Nanobody swaps against a bacterial DUF3253 domain-containing protein

Target sequence: MKPAESTIRATIASLLKERGLGKTICPSEVARAIAGDTRRDWEPWMQQVRDTAAAMADEGSLQVTQRGHAVNAATAKGPIRLRLR

Starting nanobody, numbered sequentially along the chain: QVQLQESGGGSVQAGGSLRLSCVASGSISGINSMDWYRQAPGKQRELVAGILRRGVTLYGDFVKGRFTISRDNAKNTVYLQMDSLKPEDTAVYYCAAIRFISPTTEIDYWGHGTQVTVSS

The predicted pose of the binder on its target:
Amino acid sequence: MKPAESTIRATIASLLKERGLGKTICPSEVARAIAGDTRRDWEPWMQQVRDTAAAMADEGSLQVTQRGHAVNAATAKGPIRLRLR
Amino acid sequence: QVQLQESGGGSVQAGGSLRLSCVASGSISGINSMDWYRQAPGKQRELVAGILRRGVTLYGDFVKGRFTISRDNAKNTVYLQMDSLKPEDTAVYYCAAIRFISPTTEIDYWGHGTQVTVSS
């Protein structure tokens, strides 16, 4: 597993644990936690965060939704929410 | 260039505790993550814990709440508090600093390692 993917996985888990059971985060929160708050720095991370979230959902550890419906994080258009399963 | 110096390793009996320290110096303003890795004889190096610039902490699955990573920004120092140590924790522990250039490109820096030995 590449260091960036490992970092994203652990960051998703850590943020959701801190947020509390049953709560959600969005991909940009993950990107900002890794790369900082400057848009130029975190925005390039967005697709890899989505790809990693999709892999975690395939493994059964994460649920990804859009407007209340399960979606594929890697391909869905627009805002999505991540939650621990 | 980033230099990392680990300290705090040693021998301890099972159930005991150790606290590792890693002091970073050099061009550290661009570092995104400070991590601890370990490598036991005959095994691959594995992530123990990490702390991101924004304070998010990361732990390897085997840690199961026994270790705590923390940071003192004024001293550019990262700590690993290791409690409830087991013989399986015996390894060389390495401090690493990671700068992400992009999601696909990183530069990493490594310390020389500190030995932790846990006897039963």

All structures and binding outcomes here are predictions, untested by experiment.

1. S102V replaces a serine in CDR3 of the starting binder, which has no reliable pose to read contacts from. Predicted binding shows a loss relative to the start, which stays the incumbent. The mutant is also unplaced, so contacts offer no explanation.

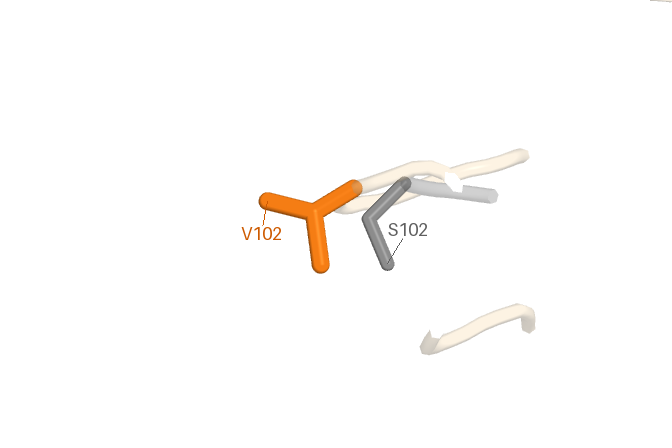
S102V, with the old side chain gray and the new one orange; target residues, blue in close-ups, are too distant to draw here. Dashes in these pictures mark polar contacts in a single prediction; only those that persist from model to model count as bonds in the text.

2. S102I puts isoleucine at the same serine, which has no assignable partners. The swap disfavors binding in the prediction. Again no trustworthy pose emerges, and the cause stays open.

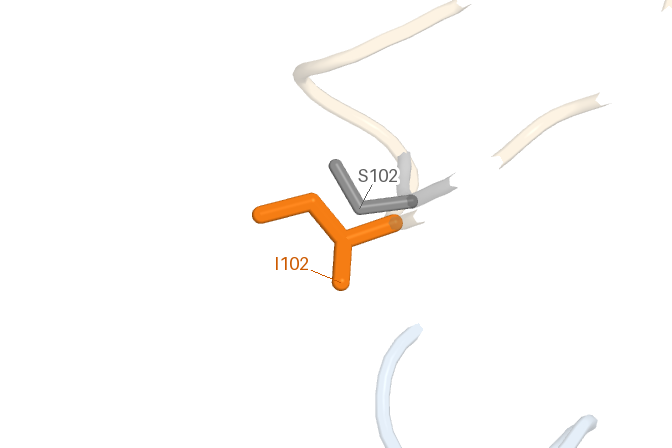
S102I, with no target residue near enough to draw.

3. R54T exchanges Arg54 in CDR2, likewise without defined contacts, for threonine. Predicted binding is greatly enhanced, and this mutant becomes the incumbent. The binder now docks convincingly, with Thr54 resting on target Ala33 and hydrogen-bonding to its backbone. A short hydroxyl side chain probably permits a close approach that long, charged arginine hinders.

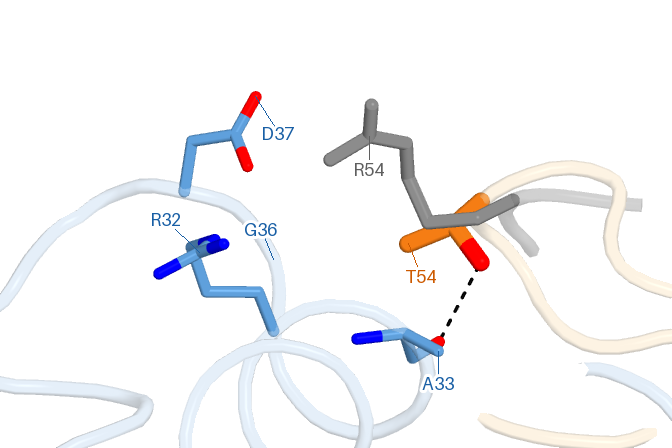
R54T with target Arg32, Ala33, Gly36 and Asp37.

4. L52V shortens CDR2 Leu52, which lies against target Ala33 and Ile34. The binder is predicted to bind far worse. It loses its defined pose, perhaps because valine cannot fill this hydrophobic spot as leucine does.

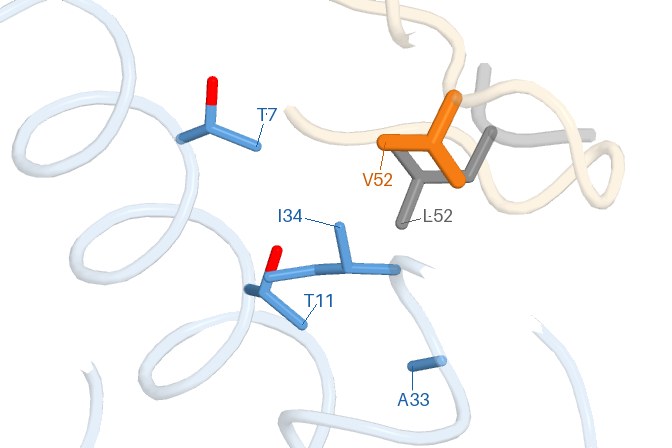
L52V with target Thr7, Thr11, Ala33 and Ile34.

5. L58W enlarges CDR2 Leu58, which sits on target Ala10 and Thr11. The computed result is a large loss in binding relative to the incumbent. No dependable pose remains, suggesting that the indole is too bulky for this helix face.

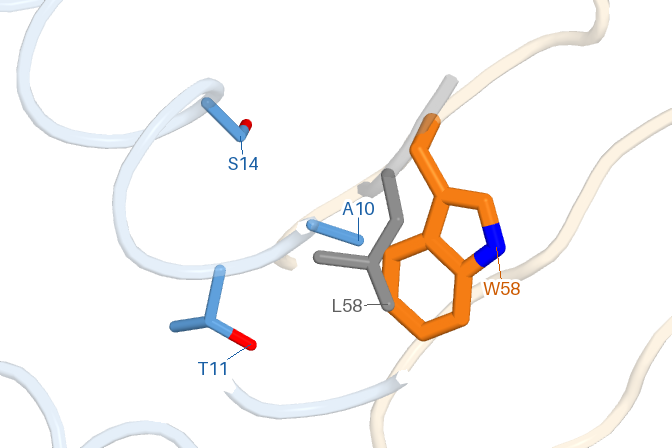
L58W with target Ala10, Thr11 and Ser14.

6. P103I replaces CDR3 Pro103, which nestles against target Pro44, Trp45 and Gln48 and hydrogen-bonds to Gln48 through its backbone. The swap strongly disfavors predicted binding. Ile103 touches the same residues without the hydrogen bond, while binder Val56 leaves target Leu15 and binder Phe100 leaves target Pro3 and Thr7. Proline's ring may hold the loop in a shape that seats its neighbors.

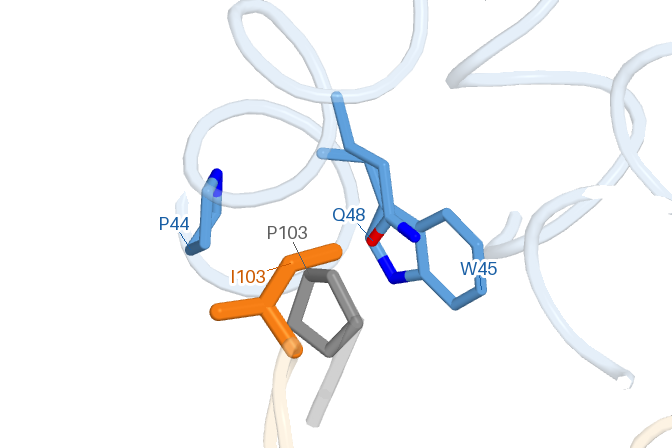
P103I with target Pro44, Trp45 and Gln48.

7. N32D puts a negative charge at CDR1 Asn32, which only grazes target Ile34. Modelled binding is enhanced, and the swap joins R54T in the incumbent. Asp32 makes no lasting target contact, and binder Val56 loses its packing with target Leu15, so the contacts do not explain the gain.

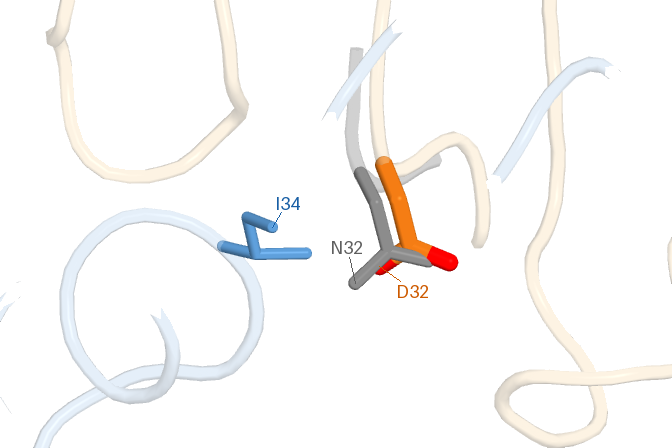
N32D with target Ile34.

8. L58R puts arginine where binder Leu58 covers target Ala10 and Thr11. The mutant is expected to bind much worse. Arg58 hydrogen-bonds to target Ser6 and leans on Ser6 and Ala10. However, binder Thr57 loses its backbone hydrogen bond to target Ser14, and CDR3 loses packing at target Pro3 and Gln48. Accommodating the long, charged chain probably unsettles the wider interface.

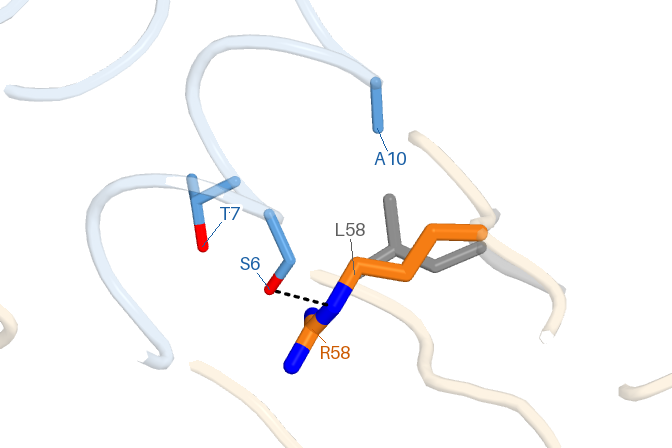
L58R with target Ser6, Thr7 and Ala10, the old binder overlaid on the new pose.

9. L58F offers an aromatic ring in place of the same leucine on target Ala10 and Thr11. Predicted binding falls far below the incumbent's. Phe58 keeps only Ala10, binder Phe100 leaves target Pro3, and binder Pro103 loses its hydrogen bond to target Gln48. Hydrophobicity alone seems insufficient here without leucine's size and shape.

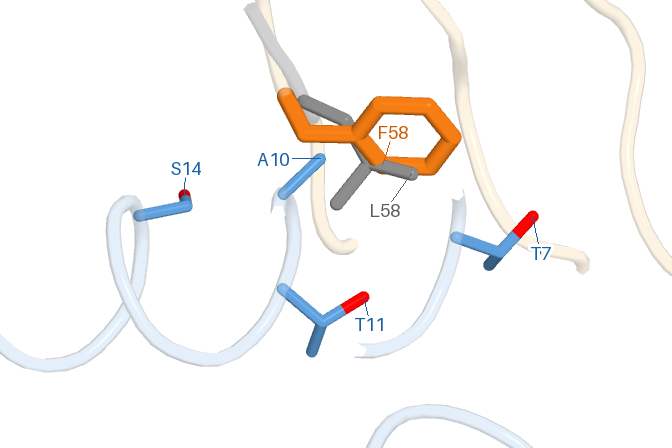
L58F with target Thr7, Ala10, Thr11 and Ser14.

10. P103L substitutes leucine for the binder proline beside target Pro44, Trp45 and Gln48. This heavily disfavors modelled binding. Leu103 retains Pro44, Trp45 and the backbone hydrogen bond, but no longer packs against Gln48. Binder Thr57 and Phe100 lose target Ser14 and Pro3, respectively. Keeping the Gln48 bond apparently cannot make up for losing the compact ring.

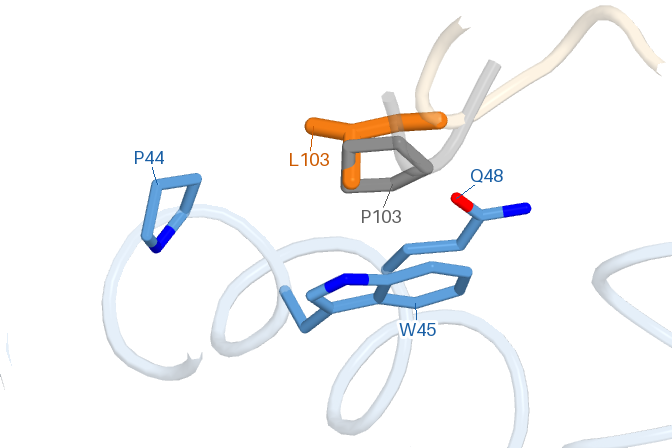
P103L with target Pro44, Trp45 and Gln48.

11. L52R introduces a charge at binder Leu52, which in this incumbent rests on target Ile34. Predicted binding is sharply diminished. The mutant has no credible pose, plausibly because a long, charged group fits poorly against a nonpolar side chain.

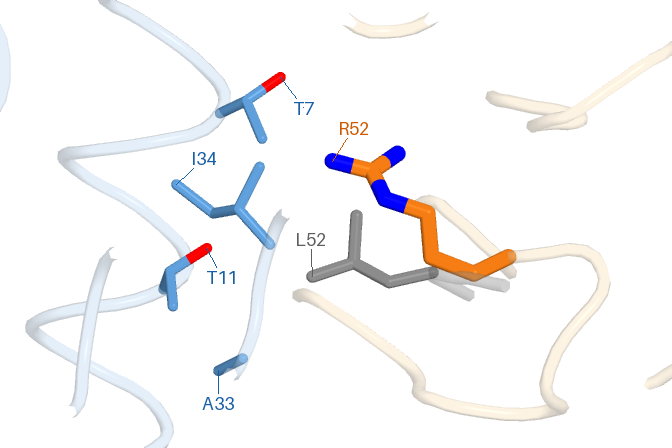
L52R with target Thr7, Thr11, Ala33 and Ile34.

12. I98R replaces CDR3 Ile98, which just brushes target Pro3. The swap is predicted to make the nanobody bind worse. Arg98 hydrogen-bonds to target Thr7, and binder Asp61 gains a salt bridge with target Lys17. Meanwhile binder Phe100 comes off target Pro3 and Ala4, and binder Pro103 loses its bond to target Gln48. The new polar contacts seem not to repay the disturbance to CDR3.

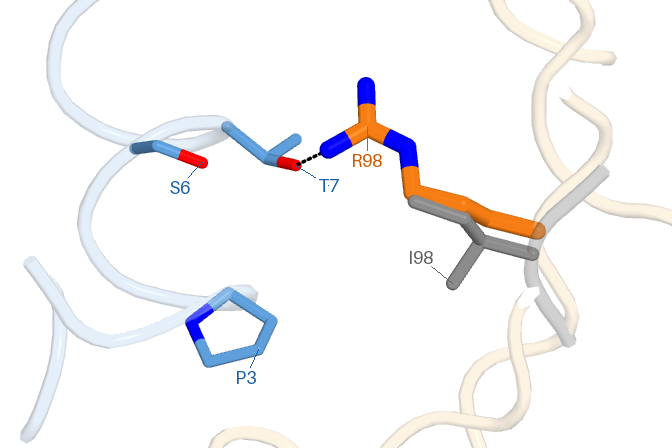
I98R with target Pro3, Ser6 and Thr7.

13. P103G removes the binder's ring from target Pro44, Trp45 and Gln48. Computed binding shows a loss against the incumbent. Gly103 merely skims those residues, and binder Phe100 loses target Pro3, although framework Leu47 picks up target Ser6. Glycine probably sacrifices packing and rigidity but adds no bulk, which may be why it costs less than isoleucine or leucine.

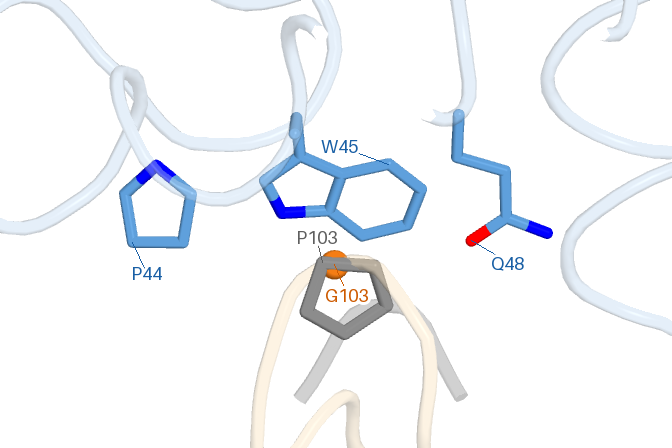
P103G with target Pro44, Trp45 and Gln48.

14. R53H changes CDR2 Arg53, which has only slight contact with target Ala35. The swap greatly disfavors predicted binding. His53 hydrogen-bonds to target Arg39 and the pose shifts, with binder Thr57 losing its bond to target Ser14 and binder Phe100 leaving target Pro3 and Ala4. The new bond may favor a placement that fits less well elsewhere.

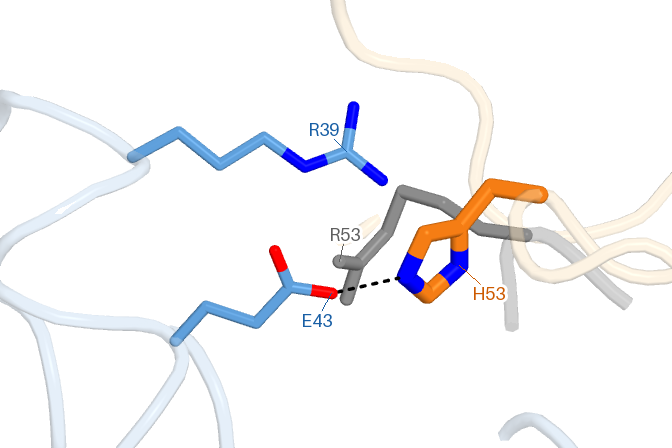
R53H with target Arg39 and Glu43, the old binder overlaid on the new pose.

15. F100V shrinks CDR3 Phe100, which lies among target Pro3, Ala4, Thr7 and Trp45. Expected binding is severely diminished. The binder can no longer be placed reliably, probably because valine cannot span the target's first helix and Trp45 as the aromatic ring does.

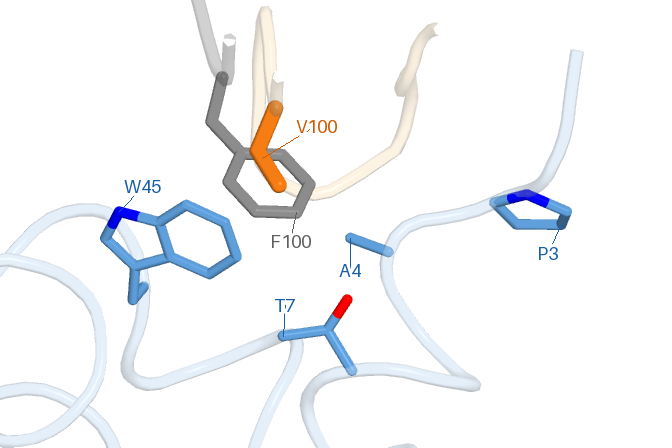
F100V with target Pro3, Ala4, Thr7 and Trp45.

16. S102L enlarges binder Ser102, which now lightly touches target Trp45. The mutant is computed to bind worse. Leu102 settles on target Pro44 and Trp45, while binder Pro103 loses its packing with target Trp45 and Gln48. A larger hydrophobic residue here may compete with its own neighbor for the surface.

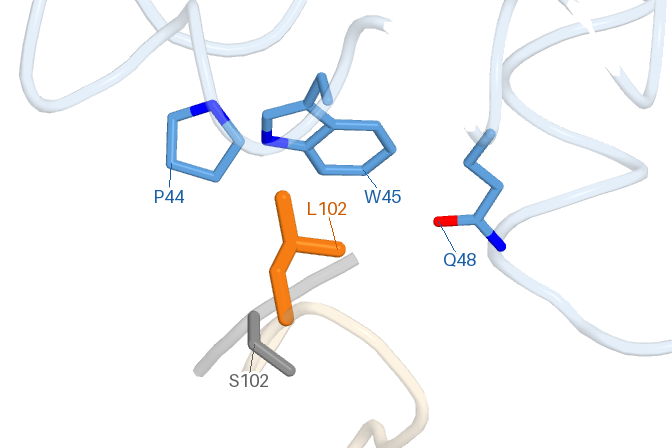
S102L with target Pro44, Trp45 and Gln48.

17. D108F replaces CDR3 Asp108, in glancing contact with target Pro3. The result is a predicted loss in binding relative to the incumbent. Phe108 lies against target Lys2, and binder Asp61, Thr104 and Glu106 gain contacts with target Lys17, Gln48 and Ala4, respectively. Yet binder Thr57 loses its bond to target Ser14, and binder Phe100 leaves target Pro3 and Ala4. The lost contacts appear to matter more than the added ones.

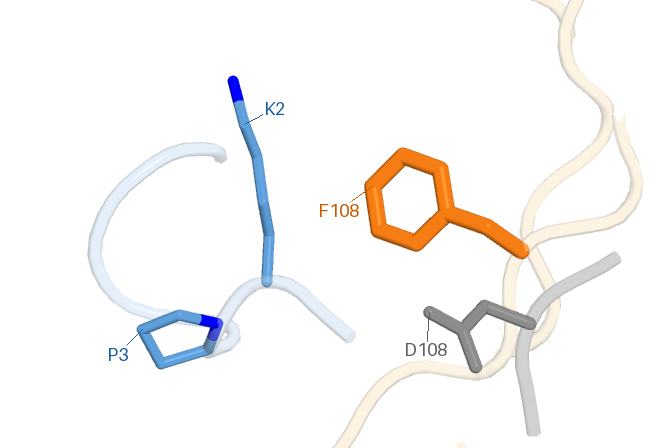
D108F with target Lys2 and Pro3.

18. L52I moves the branch point of binder Leu52, which sits against target Ile34. The swap disfavors modelled binding. Ile52 still meets Ile34, so the contacts do not account for the loss. Branching next to the backbone, shared with valine, may fit less well.

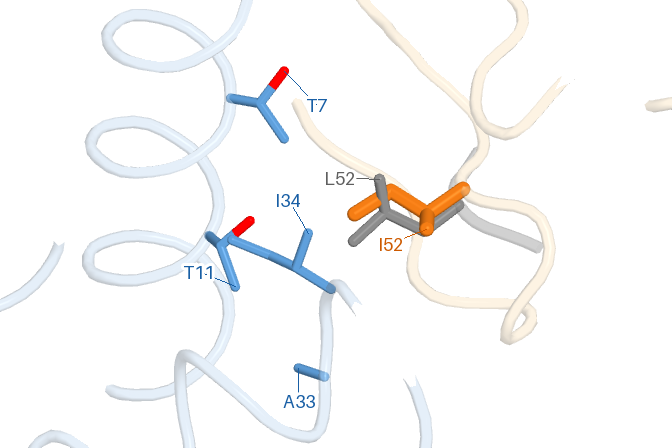
L52I with target Thr7, Thr11, Ala33 and Ile34.

19. V56W enlarges CDR2 Val56, which scarcely reaches target Ser14 and Ala33. Predicted binding is enhanced, and the mutant becomes the incumbent. Trp56 spreads over target Leu15, Glu18 and Ala33, and framework Leu47 gains contact with target Ser6. The broad indole likely fills space between two target helices that valine leaves open.

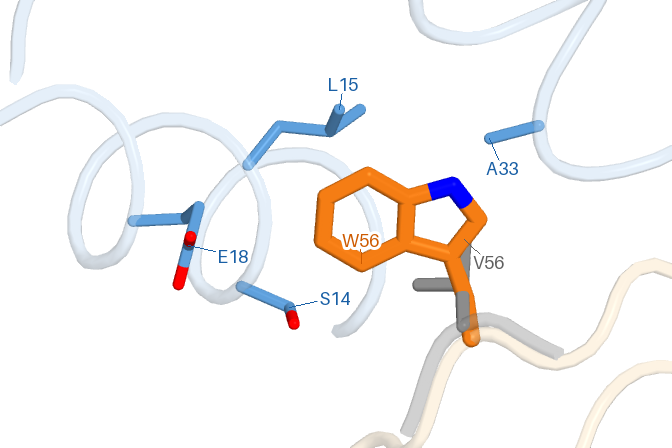
V56W with target Ser14, Leu15, Glu18 and Ala33.

The best design overall carries N32D, R54T and V56W. Its interface is modelled with confidence, and it is predicted to bind far better than the start.

Final sequence: QVQLQESGGGSVQAGGSLRLSCVASGSISGIDSMDWYRQAPGKQRELVAGILRTGWTLYGDFVKGRFTISRDNAKNTVYLQMDSLKPEDTAVYYCAAIRFISPTTEIDYWGHGTQVTVSS

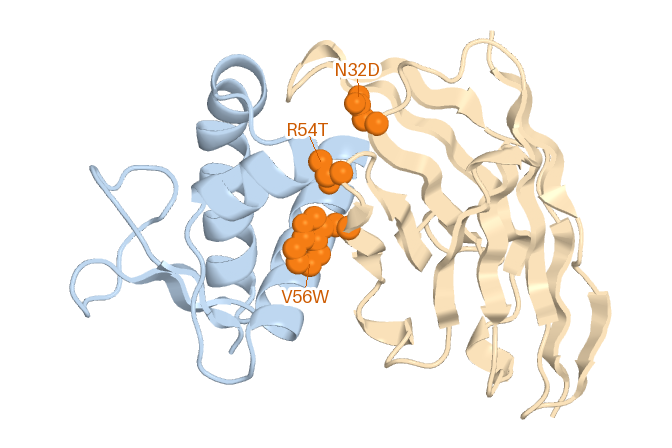
The final complex, with the target pale blue, the binder pale orange and the side chains that differ from the start as orange spheres.

The predictions favor a binder that fits CDR2 and CDR3 closely onto this mostly helical surface. In CDR2, they favor a short threonine at 54 bonding to the backbone of target Ala33, and a large aromatic at 56 reaching target Leu15 and Glu18. Leucine outperforms every alternative tried at 52, against target Ile34, and at 58, against target Ala10 and Thr11. In CDR3, they favor aromatic Phe100 bridging the target's first helix and Trp45, a small serine at 102, and rigid Pro103 against target Pro44, Trp45 and Gln48. Binder Glu106 adds a salt bridge to target Lys2, though no swap tests it, and CDR1 Asp32 is preferred for reasons the contacts do not reveal.

The predictions disfavor arginine at binder positions 52, 58 and 98, aromatics at 58 and 108, histidine at 53, and larger hydrophobic residues at 102 and 103. Added bulk seems to help where it fills open space and leaves the rest of the interface in place. New contacts do not pay off in these models when they cost binder Phe100 some of its packing or binder Thr57 its backbone hydrogen bond to target Ser14.